Q: What is the target, and where does the binder sit on it?

A: It is a PilZ domain-containing protein from Methylobacteriaceae, possibly just one domain of it. The binder, a nanobody, is modelled against a group of strands and their connecting loops, where hydrophobic side chains lie among charged ones. All structures and outcomes here are computed, and none is measured.

Q: These are the sequences, each numbered sequentially along its chain rather than by an antibody scheme.

Target: MADWREAVSRGDRPARTPSPKRFRVMQQGRIVLGPEHLLPCIVRDLSPRGASLRLPRPTALPERFDLVIAGHELRTVAVQLRWQRADFAGVTFLPRD

Starting binder: QVQLQESGGGLVQPGGSLRLSCAASGLTFSNYVFGWFRQAPGKEREFVAMILAKGGSTDYADSVKGRFTISRDNGKNTVYLQMDSLKPEDTAVYYCAAVKNLYDSSPGGIGYASWGQGTQVTVSS

How do they meet?

A: The binder's framework covers target A70 to L74, with binder R45 forming a salt bridge to target E73. CDR2 lies against target R30 and L38, and CDR3 makes backbone hydrogen bonds with target T76, A78 and L94. Each binder variant is compared with the parent sequence, meaning the best design so far.

Q: Is there any binding penalty from Y112L in CDR3?

A: None is predicted, and no bonus either. The tyrosine rests against target R75, whereas leucine finds no steady partner, and binder F47 loses its contact with target R30. Both contacts seem dispensable here.

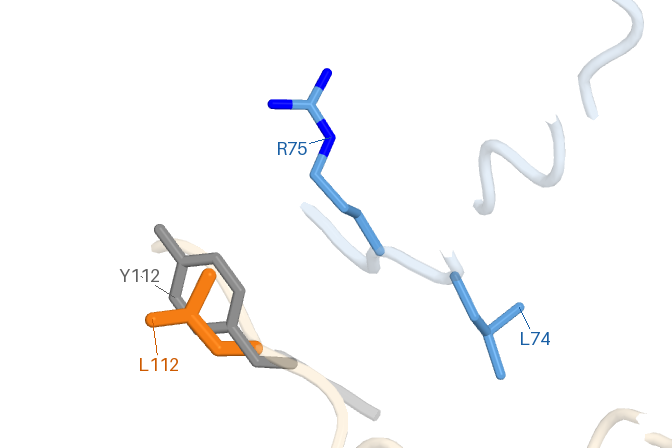
Y112L beside target L74 and R75, with the old side chain gray, the new one orange and target residues blue. These views use one predicted model apiece and draw its polar contacts as dashes; the discussion ignores those that don't recur across predictions.

Q: Do P107F and G109R together reduce affinity?

A: No, predicted affinity stays about the same. In CDR3, P107 only grazes target R96, while F107 makes a backbone hydrogen bond to it. R109 keeps the glycine's backbone bond to target A78 but loses the one to target L94, so gain and loss may cancel.

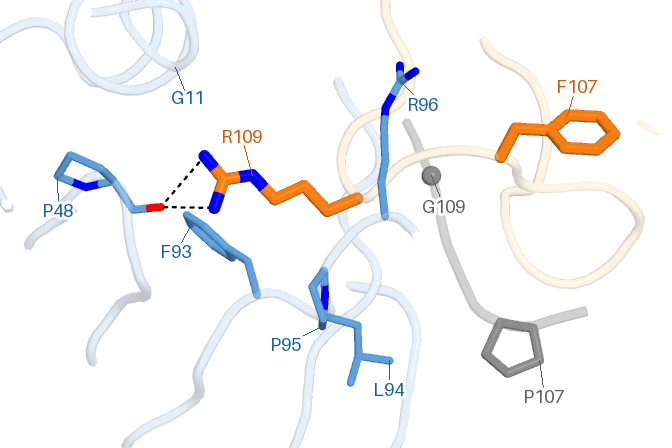
P107F and G109R with target F93, L94, P95 and R96.

Q: Up, down or flat: binding after G108Q?

A: Flat, in the prediction. This CDR3 glycine only brushes target A78 and L94 to R96, and glutamine merely skims target L94. The longer polar side chain finds little to do.

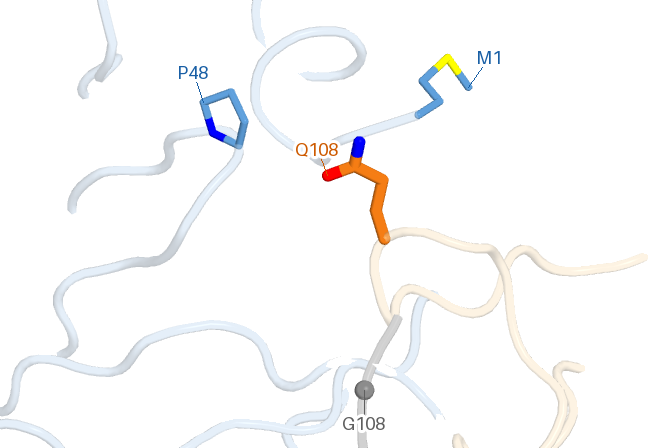
G108Q with target M1 and P48, the old binder laid onto the new pose.

Q: For the A97V variant, what is the direction of any change?

A: Downward: predicted binding deteriorates. A97, at the base of CDR3, sits against target L74, and with valine the complex cannot be modelled confidently. The space may fit a methyl group but not a branched side chain.

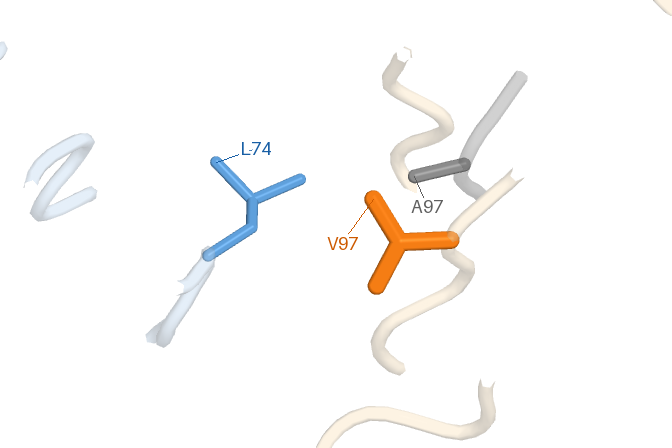
A97V beside target L74.

Q: What is your verdict on A98Y: a help, a hindrance or neither?

A: A large predicted hindrance. A98 hardly reaches target L74, yet tyrosine leaves the binder without a reliable placement. Lost contacts do not explain that; the bulky ring may disturb the base of CDR3.

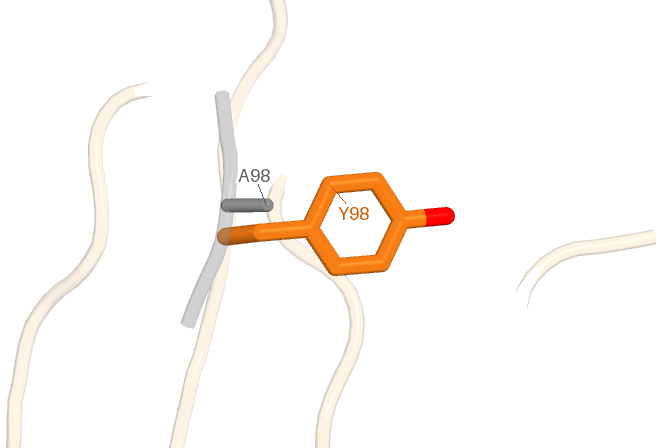
A98Y, with no target residue close enough to be drawn.

Q: Does L102I carry any binding penalty?

A: Neither a penalty nor a bonus is expected. In CDR3, L102 leans on target T76 and makes a backbone hydrogen bond to target D66, while isoleucine only grazes that aspartate. The design apparently manages without those interactions.

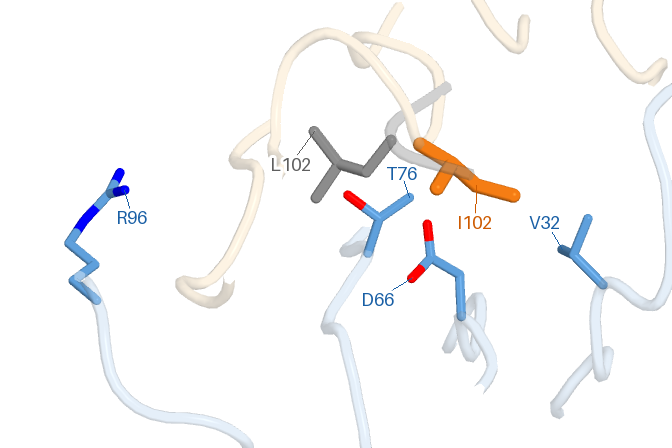
L102I with target V32, D66, T76 and R96.

Q: Does Y103A, next along the loop, reduce affinity?

A: No, it leaves computed affinity about as it is. The hydrogen bond to target D66 uses the binder's backbone and survives removal of the ring. Elsewhere, binder E44 and R45 gain contacts with target H72, while binder F47 loses target R30. The parent sequence is still the starting one.

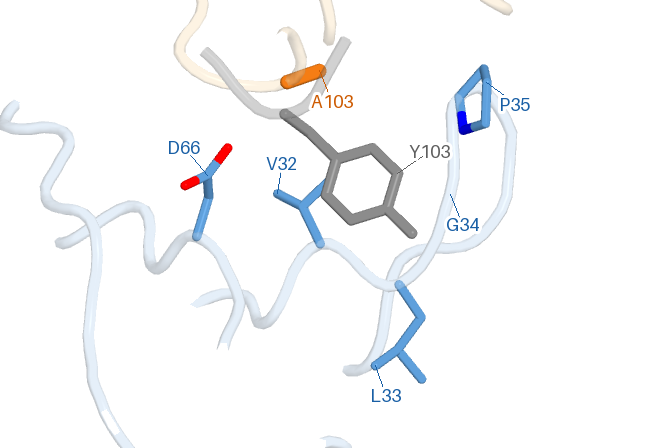
Y103A with target V32, G34, P35 and D66.

Q: Is binding up, down or flat after D104Y?

A: Up, by prediction, and D104Y joins the parent sequence. Neither residue at this CDR3 position steadily touches the target. Binder E44 and R45 gain hydrogen bonds to target H72, but these also appear with Y103A, which brings no benefit. The effect may be indirect, through loop shape or removal of a negative charge.

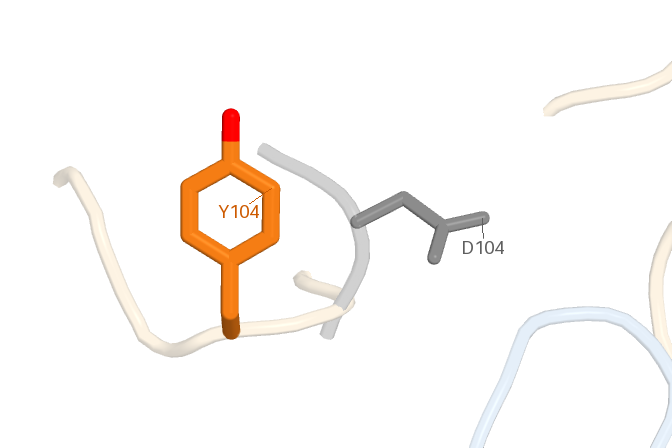
D104Y, the old binder laid onto the new pose, with no target residue near enough to draw.

Q: Which way, if any, does binding move with S57N?

A: Downward in the model. In this parent sequence, S57 of CDR2 lies against target L38. Asparagine keeps that contact and adds a hydrogen bond to the backbone of target E36, so the contacts do not explain the decline.

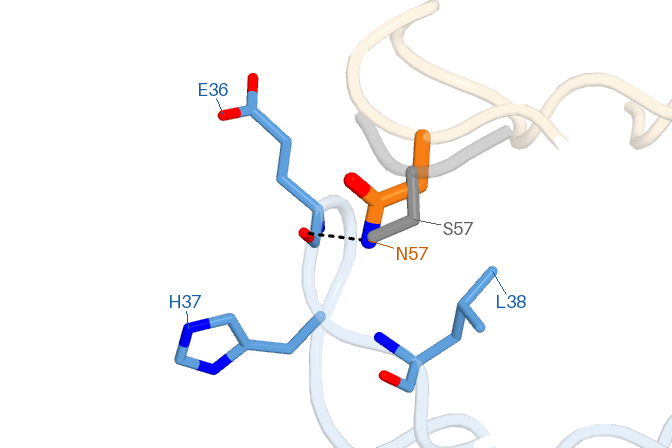
S57N with target E36, H37 and L38.

Q: Is G109R on its own a help, a hindrance or neither?

A: A predicted hindrance. The glycine's backbone bond to target A78 gives way to glancing contacts. Glycine may allow a backbone shape that arginine adopts less easily, though context seems to matter: alongside P107F in the starting sequence, arginine keeps that bond and is tolerated.

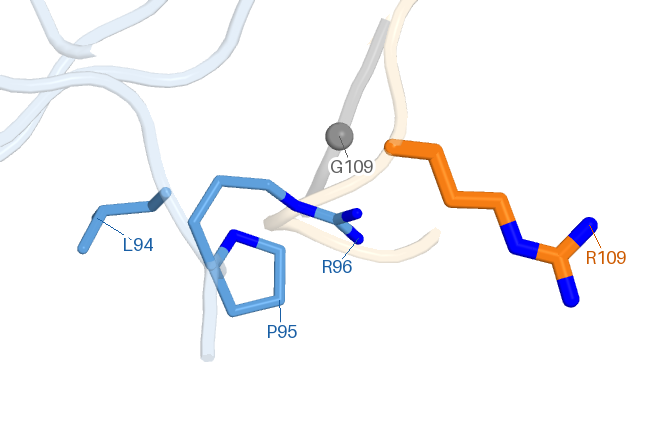
G109R with target L94, P95 and R96.

Q: Any binding penalty from I110K?

A: Yes, a penalty is predicted. Both side chains touch the target only lightly, isoleucine near target R75, T76 and R96, and lysine near target T76 and L94. Binder E44 and R45 also lose their added bonds to target H72. A positive charge may sit poorly near those arginines.

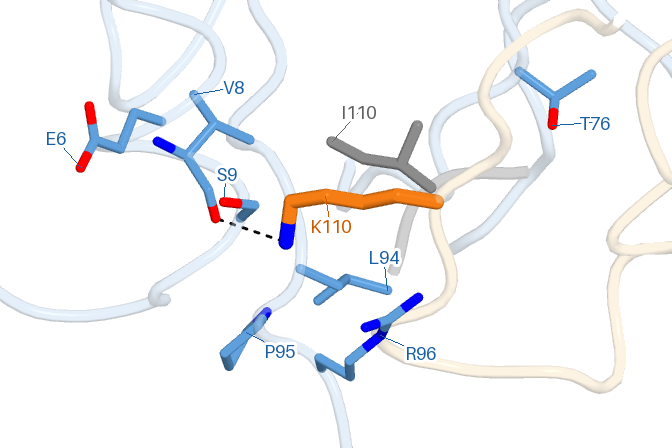
I110K with target T76, L94, P95 and R96.

Q: Do A53I and Y112K reduce the binder's affinity?

A: No, modelled affinity is about unchanged. In CDR2, isoleucine settles against target P35, which alanine scarcely reaches, and binder M50 and L52 gain contacts nearby. Position 112 stays marginal with either residue. The extra packing brings no net gain, and neither substitution is kept.

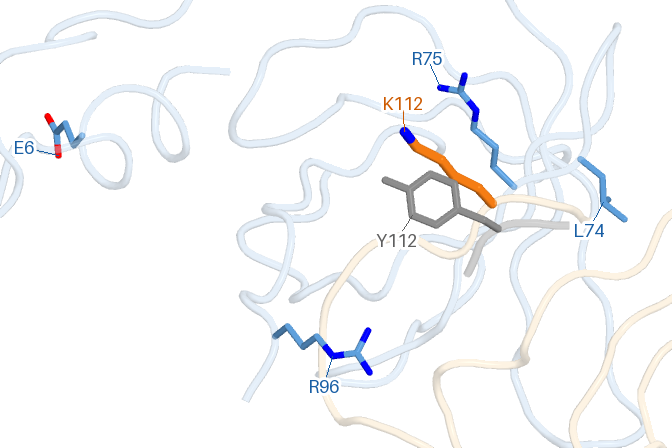
Y112K with target E6, L74, R75 and R96.

Q: Up, down or flat after A97I?

A: Far down, in predicted binding. Alanine's fit against target L74 is replaced by a complex with no dependable arrangement. Together with A97V, this suggests a tight space that tolerates branched side chains less as they grow.

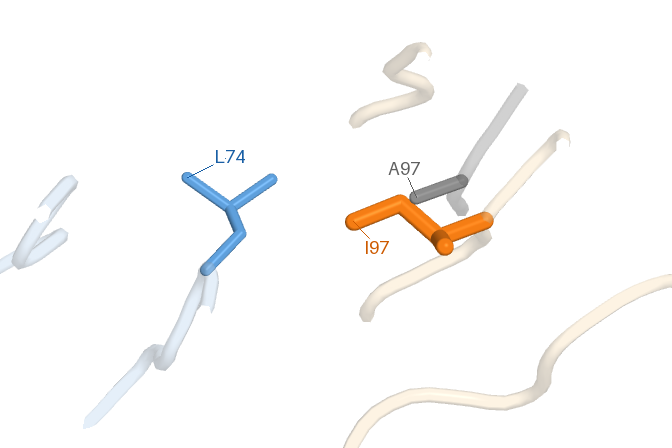
A97I beside target L74.

Q: For the variant with K100F, Y103M and G111N, what is the direction of any change?

A: Upward: predicted binding improves, and all three CDR3 substitutions are carried forward. F100 retains the lysine's backbone bond to target T76. N111 preserves the glycine's backbone pairing with that threonine and also bonds to it through its side chain. M103 trades the tyrosine's contacts with target G34 and D66 for target V32 and P35, nonpolar partners that suit methionine. Meanwhile, binder L102 loses target D66 and T76, and binder G109 loses target A78. No single substitution can take the credit.

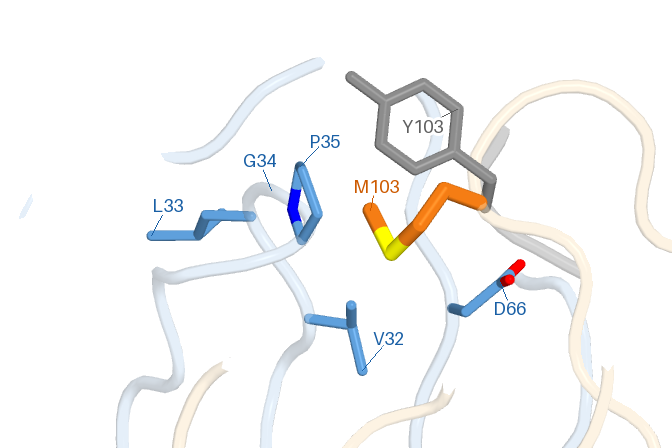
Y103M with target V32, G34, P35 and D66.

Q: What is the verdict on L52Y, D59E and G108S together?

A: A severe hindrance to predicted binding. In the parent sequence, L52 rests on target V32 and L38, D59 forms a salt bridge with target R30, and G108 skims the target's C-terminal end. The variant has no trustworthy placement. A larger ring or a longer acid might upset the fit of CDR2, but the effects cannot be separated.

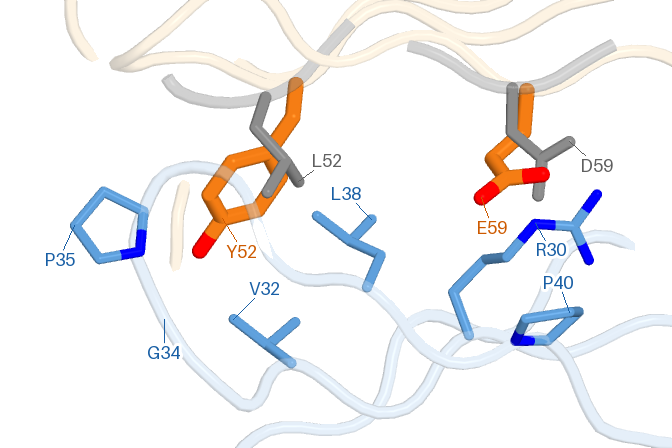
L52Y and D59E with target R30, V32, P35 and L38.

Q: Is there a binding penalty from S57R, A97S and S106T?

A: Yes, a large one is predicted. R57 stays against target L38 but loses the serine's bond to the backbone of target E36. S97 hardly meets target L74, where alanine fits closely, and T106 gives up the serine's hydrogen bonds to target R64 and D66. The salt bridge from binder R45 to target E73 also goes, and new contacts with target W4 and R5 do not compensate. Any of the substitutions could be responsible.

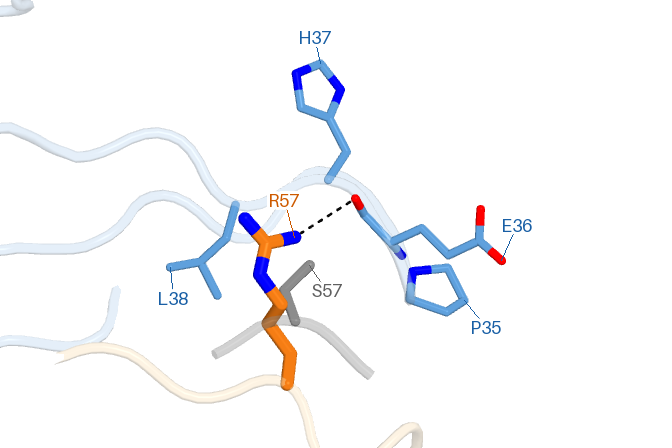
S57R with target P35, E36, H37 and L38.

Q: Do D59N and A98V reduce affinity?

A: Yes, predicted affinity falls sharply, and the binder's position becomes uncertain. Asparagine lacks the charge that D59 pairs with target R30. A98 has no steady target contact, but valine adds bulk where tyrosine also fares badly. Either substitution, or both, may be the cause.

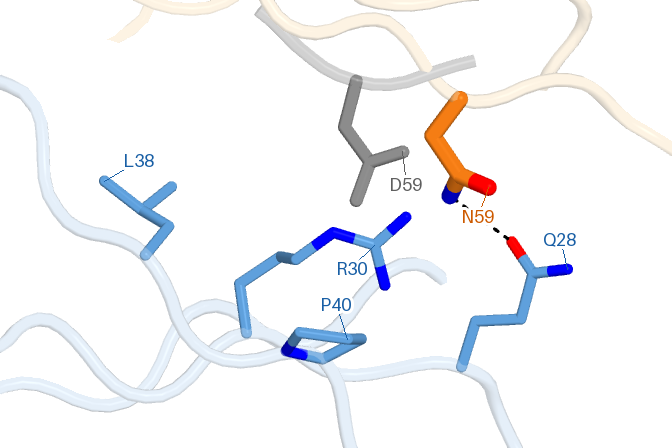
D59N with target Q28, R30, L38 and P40.

Q: Up, down or flat: binding after N101L and M103Y?

A: Far up, according to the prediction, and both enter the parent sequence. N101 makes a hydrogen bond to target D66, whereas leucine nestles among target V32, D66 and T76. The restored Y103 keeps methionine's contacts with target V32 and P35 and adds target G34. Broader coverage of this largely nonpolar patch plausibly outweighs the lost bond, though neither substitution is isolated.

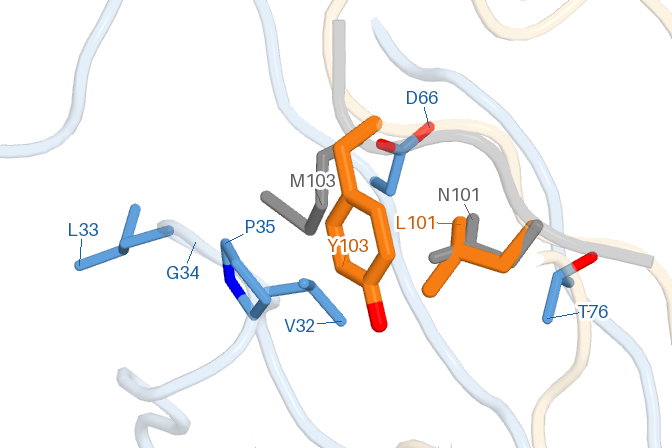
N101L and M103Y with target V32, G34, P35, D66 and T76.

Q: For L52M with K54L, which way does binding go, if it changes?

A: Steeply downward in the prediction. In CDR2, L52 lies against target P35 and L38, and K54 also touches that proline. The variant cannot be placed with confidence. Both variants that replace L52 fare badly, hinting that its shape matters, but each carries other substitutions.

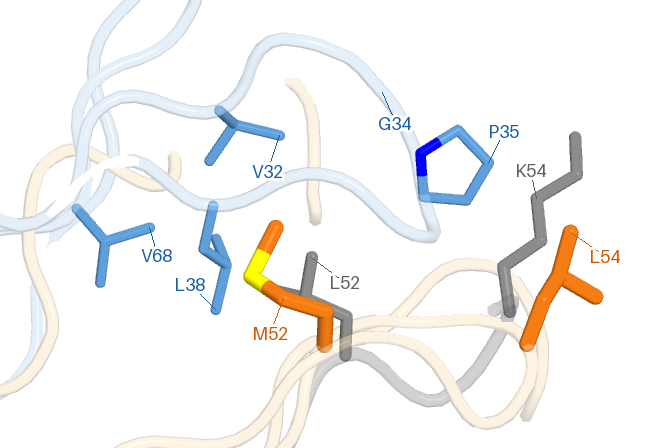
L52M and K54L with target V32, P35 and L38, the variant laid onto the earlier design's pose.

Q: Which design is best overall?

A: The one carrying K100F, N101L, D104Y and G111N, all in CDR3, with position 103 back at tyrosine. It is predicted to bind far better than the start, with a confidently modelled interface.

Final binder: QVQLQESGGGLVQPGGSLRLSCAASGLTFSNYVFGWFRQAPGKEREFVAMILAKGGSTDYADSVKGRFTISRDNGKNTVYLQMDSLKPEDTAVYYCAAVFLLYYSSPGGINYASWGQGTQVTVSS

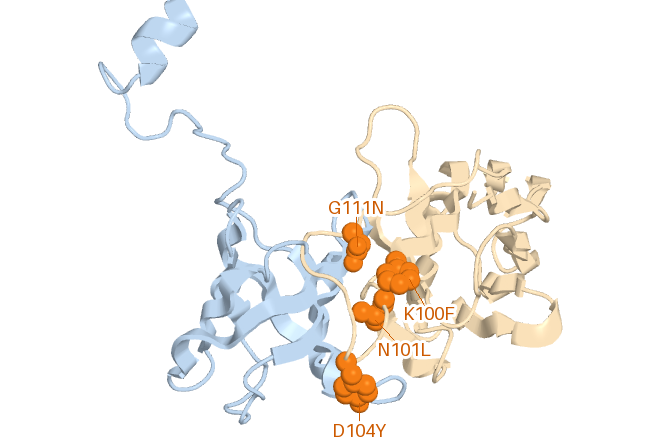
The whole final complex, with the target pale blue, the binder pale orange and side chains that differ from the start as orange spheres.

Q: What does this target want from a binder?

A: The predictions favor a CDR3 that follows the target strand around L74 and T76, with backbone bonds from binder F100, N111 and A113, and small A97 beside target L74. They also favor hydrophobic L101 and aromatic Y103 over the patch around target V32, and tyrosine over aspartate at binder position 104. Small, polar S106 bonds to target D66.

In CDR2, the favored design keeps aliphatic L52 against target P35 and L38, serine at 57 beside target E36, and acidic D59 opposite target R30. Framework aromatics F37, F47 and W115, together with binder R45, hold target A70 to L74.

The predictions argue against extra bulk at binder positions 97 and 98, larger replacements for S57, lysine at 110, and arginine alone at 109. They also suggest caution at L52 and D59, although that evidence comes only from combined substitutions.